Designing a minibinder against a Bacillota ArsR-type protein

The target is an HTH arsR-type domain-containing protein from Bacillota: METNNEGGNKLIEILKALADETRLRILAQIIKNEMCVCEIEECLQLTQSNASRHLTVLRRAGILESYKNAQWTYYKISKEFISENKELYDYIIKKIKQLPCYETDCANFDSCRNQDLCIQNINLK

The starting minibinder is: NVEELKKEVELYEDSVALTLENLRNYRLVFENAIKENGGSEESKKKVEKARKKFVESIYDFLEDVYMFLQKREELEAAQ

Co-folded model of the target and the binder:
Amino acid sequence: METNNEGGNKLIEILKALADETRLRILAQIIKNEMCVCEIEECLQLTQSNASRHLTVLRRAGILESYKNAQWTYYKISKEFISENKELYDYIIKKIKQLPCYETDCANFDSCRNQDLCIQNINLK
Amino acid sequence: NVEELKKEVELYEDSVALTLENLRNYRLVFENAIKENGGSEESKKKVEKARKKFVESIYDFLEDVYMFLQKREELEAAQ
């Protein structure tokens, strides 16, 4: 019985992607709002390389999807992930609000987003 | 094992592409801030912030490339 990349491997990839505090912190904020990569870096105080690797893990697992808006890459929760993993998603939403860092991250993010990080300038061309 | 290393190399390659995109974008932001600087305190703060982000993007891109090359060497050694 060789179910290579179907149900078993996909679930394992999802669980591996979720088993990281930084990735859960990223998810907690993206669930609230779609955001560009620079917001994630600045507001969660990650280096760009560190943020890039975490986002790539989440995207390759199918939890996030990305799109370009002007010159910036934006991330949102995959609608396919939600529909195919409804019970898991509901559990994640409930539990991420219980993370010790959640309230601090939300406060930092609200303050940080007021700084006009990713949207500027290129649209002026 | 080799298969896991192949997946890691692909992950770092994707990550490098993203940090390269960030570097290019922050360069444009910095150049635009310089062009639009009329001497106001607000304009000077924008230039300084954009400069710092651009310099940071250079270091972060290089770090990502270094990690990618390291993983590629690990994969090559395992084969």
């Amino acid at each position: 019985m060789e179910t290579n990349n179907e149900g078993g491997n996909k679930l394992i990839e999802i669980l591996k992607a979720l088993a990281d505090e930084t990735r859960l912190r990223i998810l907690a904020q993206i669930i609230k709002n779609e955001m560009c990569v620079c917001e994630i870096e600045e507001c969660l105080q990650l280096t760009q390389s560190n943020a890039s690797r975490h986002l790539t893990v989440l995207r390759r697992a199918g939890i996030l999807e990305s799109y370009k808006n002007a010159q910036w890459t934006y991330y949102k929760i995959s609608k396919e992930f939600i529909s195919e993993n409804k019970e898991l998603y509901d559990y994640i939403i409930k539990k991420i609000k219980q993370l010790p860092c959640y309230e601090t991250d939300c406060a930092n993010f609200d303050s940080c987003r007021n700084q006009d990080l990713c949207i500027q300038n290129i649209n002026l061309k | 094992n080799v298969e896991e290393l192949k997946k890691e190399v692909e992950l770092y390659e994707d990550s490098v592409a993203l940090t390269l995109e960030n570097l290019r974008n922050y360069r444009l932001v910095f150049e635009n801030a310089i062009k639009e600087n009329g001497g106001s305190e607000e304009s000077k703060k924008k230039v300084e912030k954009a400069r710092k982000k651009f310099v940071e993007s250079i270091y972060d891109f290089l770090e990502d490339v270094y990690m990618f090359l390291q993983k590629r060497e690990e994969l090559e050694a395992a084969q």

All structures and binding effects described here are computed predictions, and none has been measured.

Problem: What does L11I do in the binder's first helix?

Solution: Predicted binding is greatly improved, and the mutant becomes the incumbent. Leu11 rests against target Val57, whereas isoleucine contacts Thr56 too, suggesting that its branching fits this patch better. Binder Glu4 also gains a salt bridge to target Lys16.

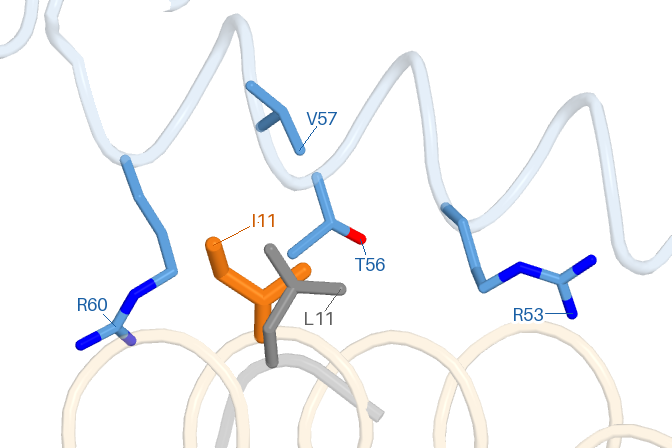
L11I beside target Thr56 and Val57, with the old side chain gray, the new one orange and target residues blue. Dashes in these pictures mark polar contacts in a single prediction; the text counts only contacts that most of the models share.

Problem: How do E10A, N32K and D60A fare together?

Solution: They come out ahead in the prediction and are all kept. Binder Ala10 gives up a salt bridge to target Arg60, and Lys32 loses contact with target Ile122. On the second helix, Ala60 still lies against target Gln48 and Ser49, without aspartate's hydrogen bond to the Gln48 backbone. These losses do not explain the gain, and no substitution can be credited alone.

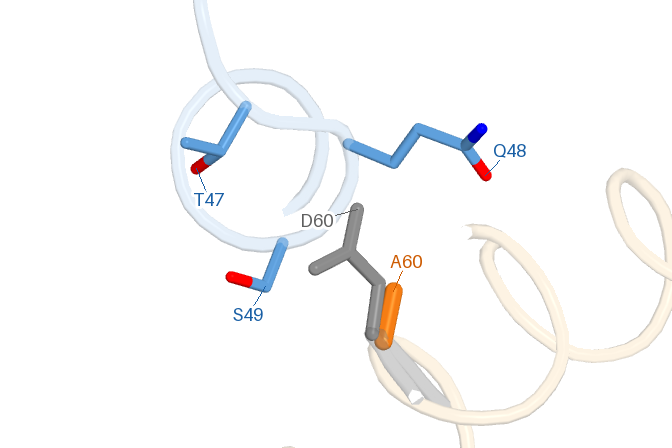
D60A with target Thr47, Gln48 and Ser49.

Problem: What follows from reversing a second-helix charge with E56K?

Solution: It is expected to hurt badly, so the incumbent stays. Both glutamate and lysine merely graze target Gln48, and the binder even adds contacts elsewhere. The cause is unclear.

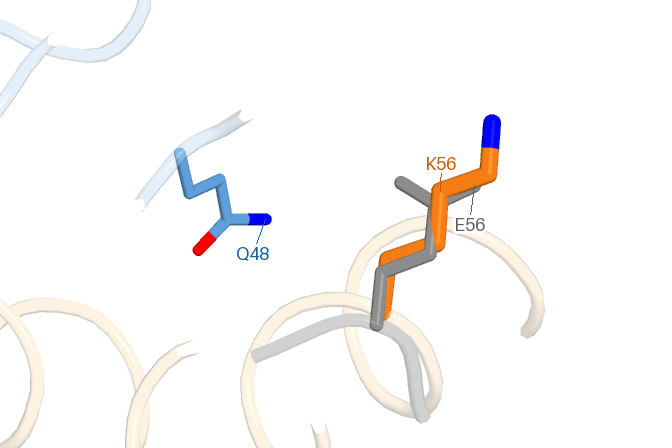
E56K near target Gln48.

Problem: What happens with Y12Q, E21V and N25M?

Solution: The mutant falls far behind in the prediction and is dropped. Binder Gln12 hardly reaches target Arg53, which tyrosine lay against. Val21 forfeits a salt bridge to target Lys68 and a hydrogen bond to Thr73. Met25 stays against target Gln71 and Trp72 but loses the hydrogen bond to the Gln71 backbone. Any of these could contribute.

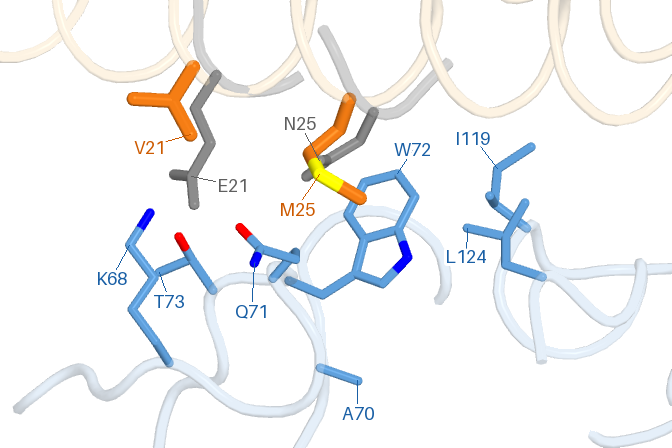
N25M and E21V with target Lys68, Gln71, Trp72 and Thr73.

Problem: What about N25K by itself?

Solution: Predicted binding is sharply reduced, and Asn25 stays. The mutant cannot be placed reliably on the target, so its contacts are unknown. Asparagine's short amide may be particularly suited to bonding with the backbone of target Gln71 while nestling against Trp72.

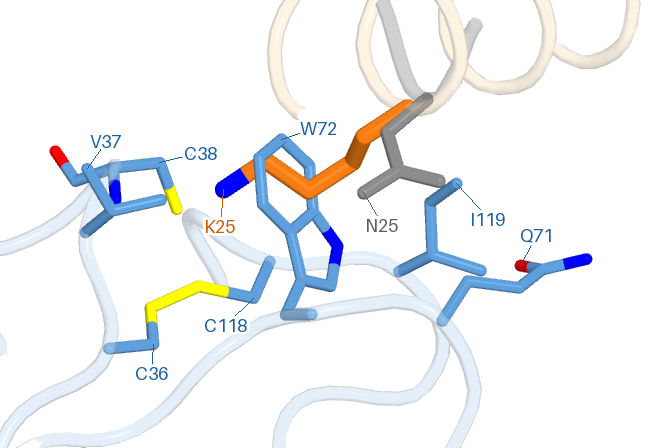
N25K, laid onto the incumbent's pose, with target Gln71 and Trp72.

Problem: How does D64L affect the second helix?

Solution: It is expected to help and joins the incumbent. Binder Asp64 forms a salt bridge with target Arg53, while leucine leans on Ser49 instead. Binder Ser15 also shifts its hydrogen bonding from target Ser52 to Thr56. Nonpolar contact may be worth more here than a charge pair that competes with water.

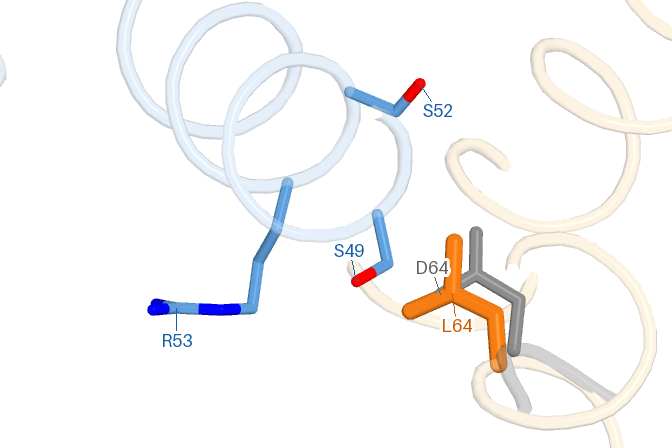
D64L with target Ser49, Ser52 and Arg53.

Problem: What is the effect of S15A?

Solution: Predicted binding is essentially unchanged, and the incumbent keeps serine. Alanine loses the hydrogen bond to target Thr56 and only brushes Ser52, Arg53 and Thr56, so that bond seems to add little.

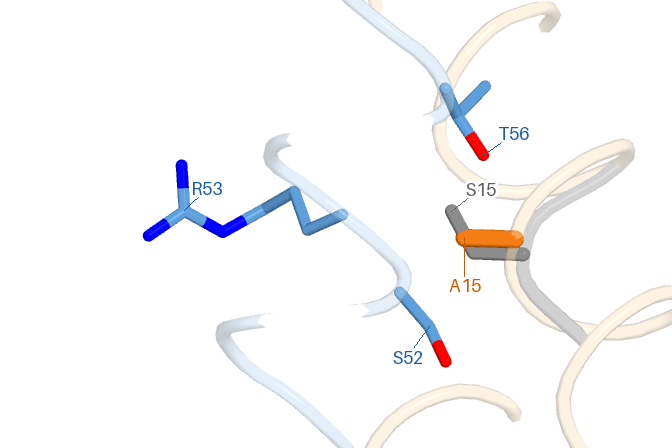
S15A with target Ser52, Arg53 and Thr56.

Problem: What do K7E, T19Q and N22Q do along the first helix?

Solution: This mutant is superior by the score and becomes the incumbent. Binder residue 7 trades a salt bridge with target Glu13 for one with Arg60, though Glu13 is now a nearby like charge. Gln19 hydrogen-bonds to target Gln48 and Ser52, and Gln22 settles against target Val37 and Trp72, where the shorter originals scarcely made contact. Extra reach plausibly helps, but the three effects cannot be separated.

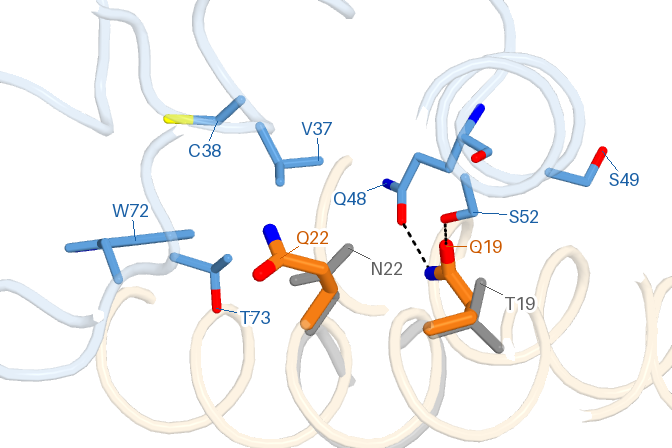
N22Q and T19Q with target Val37, Gln48, Ser52 and Trp72.

Problem: Where do E4M, K53L and L64M leave the design?

Solution: Behind in the prediction, so none is kept. Binder Met4 loses the salt bridge to target Lys16, and Leu53 loses the one to target Glu42, although its backbone still bonds to Gln48. Met64 touches target Arg53 as well as Ser49. The lost charge pairs may outweigh that addition.

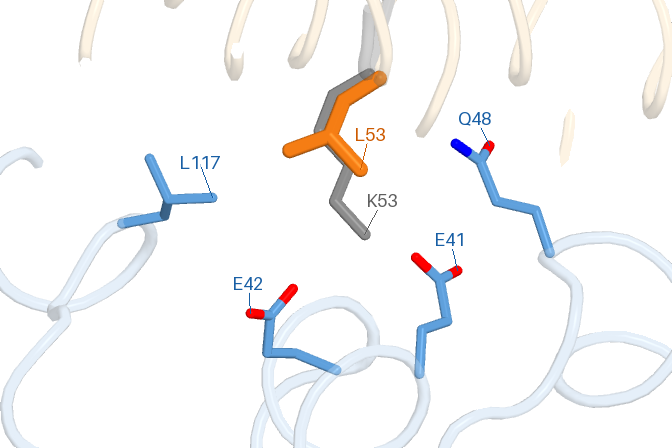
K53L with target Glu41, Glu42 and Gln48.

Problem: What does A60V change?

Solution: Predicted binding drops steeply, and alanine remains. Valine meets the same target residues, Gln48 and Ser49, but binder Glu63 and Leu64 both lose hold of Ser49, and binder Glu4 parts from target Lys16. Branching next to the backbone may crowd this spot in a way that alanine and the original aspartate do not.

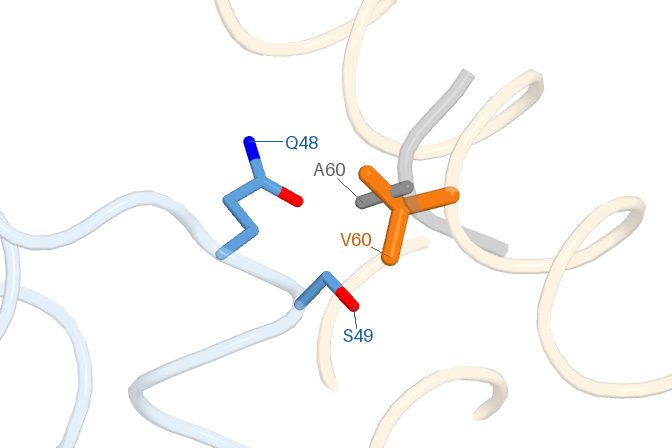
A60V with target Gln48 and Ser49.

Problem: How does D14N compare with the incumbent?

Solution: It is inferior by the score and is set aside. Binder Asp14 forms salt bridges with target Arg59 and Arg60, while asparagine manages only a hydrogen bond to Arg59. Since the two side chains are similar in shape, the negative charge probably matters.

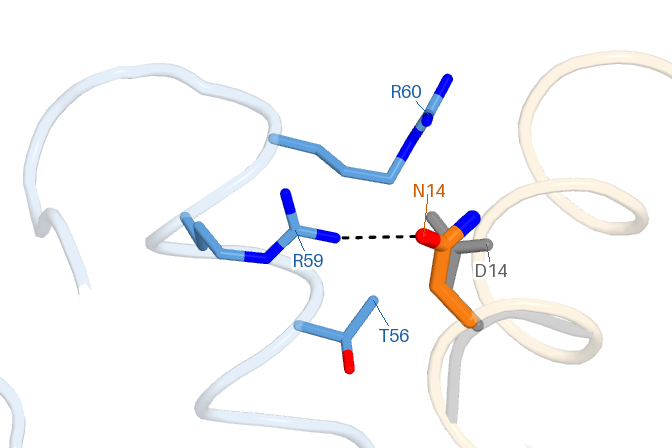
D14N with target Thr56, Arg59 and Arg60.

Problem: What comes of E4Q, E56L and E63Y?

Solution: The prediction is about level, and the incumbent stands. Binder Gln4 loses the salt bridge to target Lys16, Leu56 remains at the fringe of target Gln48, and Tyr63 lies against target Ser49 instead of hydrogen-bonding to it. Binder Lys49 also unpairs from target Glu42. Either these changes matter little or their effects cancel.

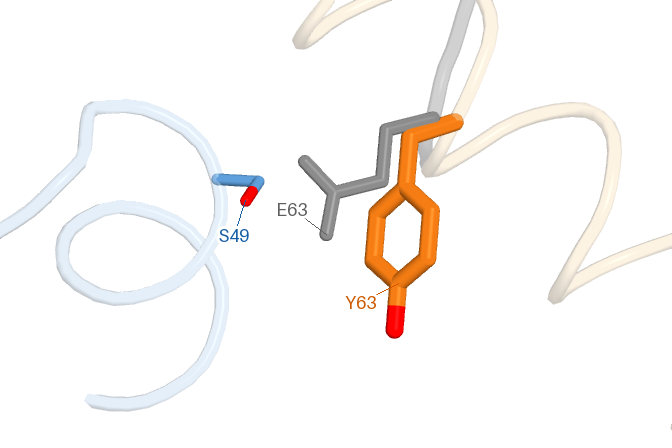
E63Y with target Ser49.

Problem: And if E4Q comes with Q22W and L28W?

Solution: Predicted binding is reduced, and the mutant is discarded. Binder Gln4 again lacks the bridge to target Lys16. Trp22 keeps target Val37 and adds Glu41, Gln48 and Ala51, but leaves Trp72. Trp28 makes firmer contact with target Gln71 than leucine did and reaches Asn121. Added bulk may not make up for leaving Trp72, though no single cause is isolated.

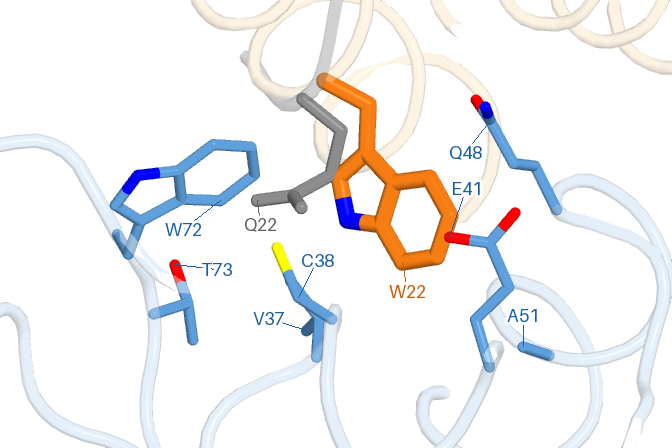
Q22W with target Val37, Glu41, Gln48, Ala51 and Trp72.

Problem: What is the result of A10W, Y12D and S15W?

Solution: The trio is expected to hurt severely and is not kept. The binder docks differently, and none of the new side chains holds onto the target. Binder residue 12 leaves target Arg53, while residue 15 and Ile11 both leave target Thr56. Tryptophan may be too large where serine and alanine fit, but the other substitutions could also be responsible.

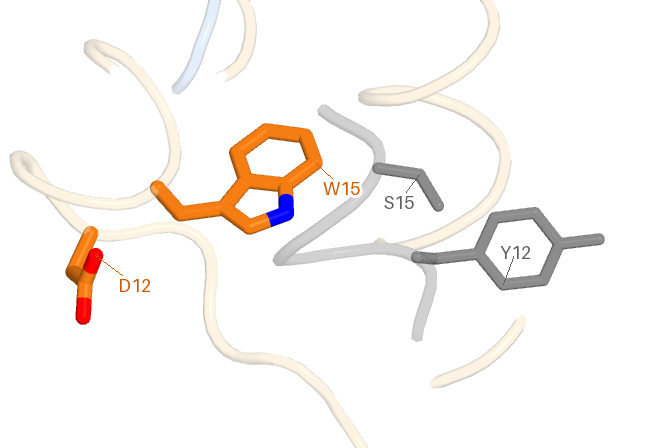
S15W and Y12D, with the incumbent laid onto the mutant's pose.

Problem: What does the conservative E7D do?

Solution: It comes out behind in the prediction, so Glu7 stays. Aspartate, one carbon shorter, loses the salt bridge to target Arg60 yet remains near the like-charged Glu13. It apparently keeps the repulsion without the compensating attraction.

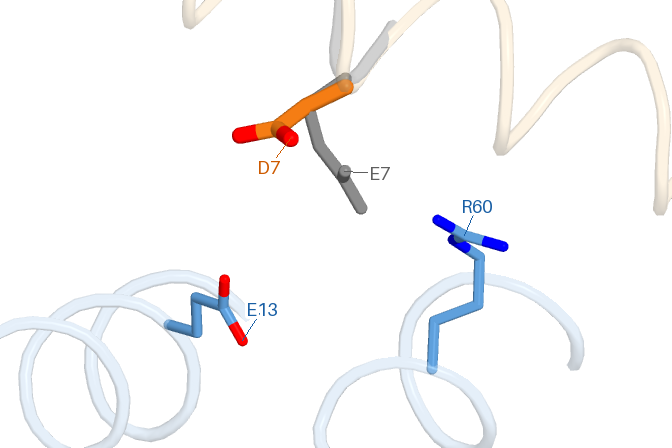
E7D with target Glu13 and Arg60.

Problem: How does the binder respond to E21G?

Solution: Predicted binding holds roughly steady, and the incumbent is retained. Glycine gives up both the salt bridge to target Lys68 and the hydrogen bond to Thr73. These seem dispensable, which points toward Y12Q or N25M as the trouble in the earlier mutant containing E21V.

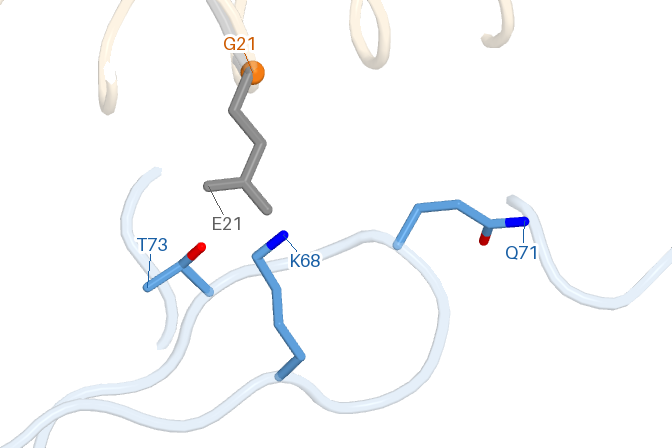
E21G with target Lys68, Gln71 and Thr73.

Problem: What about A10Y, L18V and E21D?

Solution: The mutant is inferior by the score and is not adopted. Binder Tyr10 gains contact with target Arg60, and Asp21 preserves the polar links to target Lys68 and Thr73. Val18 still meets target Ser52 but falls short of Thr73. As position 21 tolerates glycine, the shortened residue 18 is a reasonable, unconfirmed suspect.

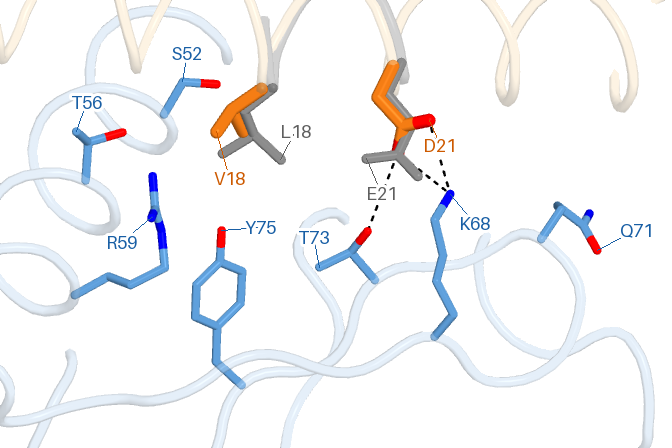
L18V and E21D with target Ser52, Lys68 and Thr73.

The best design carries K7E, E10A, L11I, T19Q, N22Q, N32K, D60A and D64L, and its confidently modelled interface is far superior to the start by the score: NVEELKEEVAIYEDSVALQLEQLRNYRLVFEKAIKENGGSEESKKKVEKARKKFVESIYAFLELVYMFLQKREELEAAQ

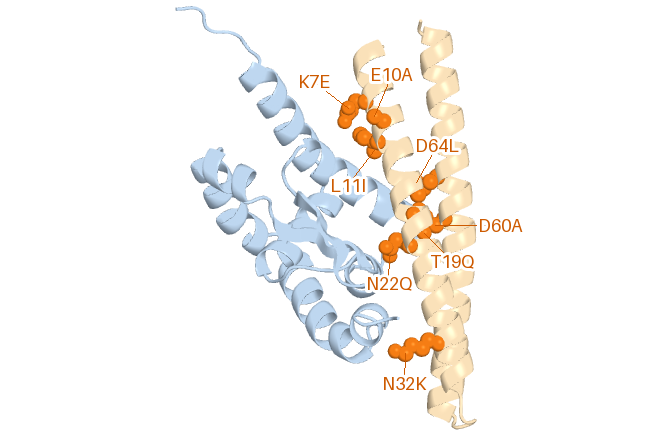
The final complex, with the target pale blue, the binder pale orange and side chains that differ from the start as orange spheres.

On the binder's first helix, the predictions favor Ile11 against target Thr56 and Val57, an acidic Asp14 facing target Arg59 and Arg60, and a Glu7 long enough to reach target Arg60. They also favor the short amide of Asn25 at target Gln71 and Trp72. On the second helix, they prefer a small Ala60 and a nonpolar Leu64 near target Ser49.

Support for binder Gln19, Gln22, Tyr12, Leu18 and Lys53 comes only from combined substitutions. It suggests long amides toward target Gln48, Ser52 and Trp72, an aromatic ring against target Arg53, leucine's reach to target Thr73, and a positive charge near target Glu42. The side-chain bonds of binder Ser15 and Glu21 look optional.

The predictions argue against lysine at binder positions 25 and 56, valine at 60, shortening Glu7 and neutralizing Asp14. Less certainly, they discourage tryptophan along the binding face of the first helix.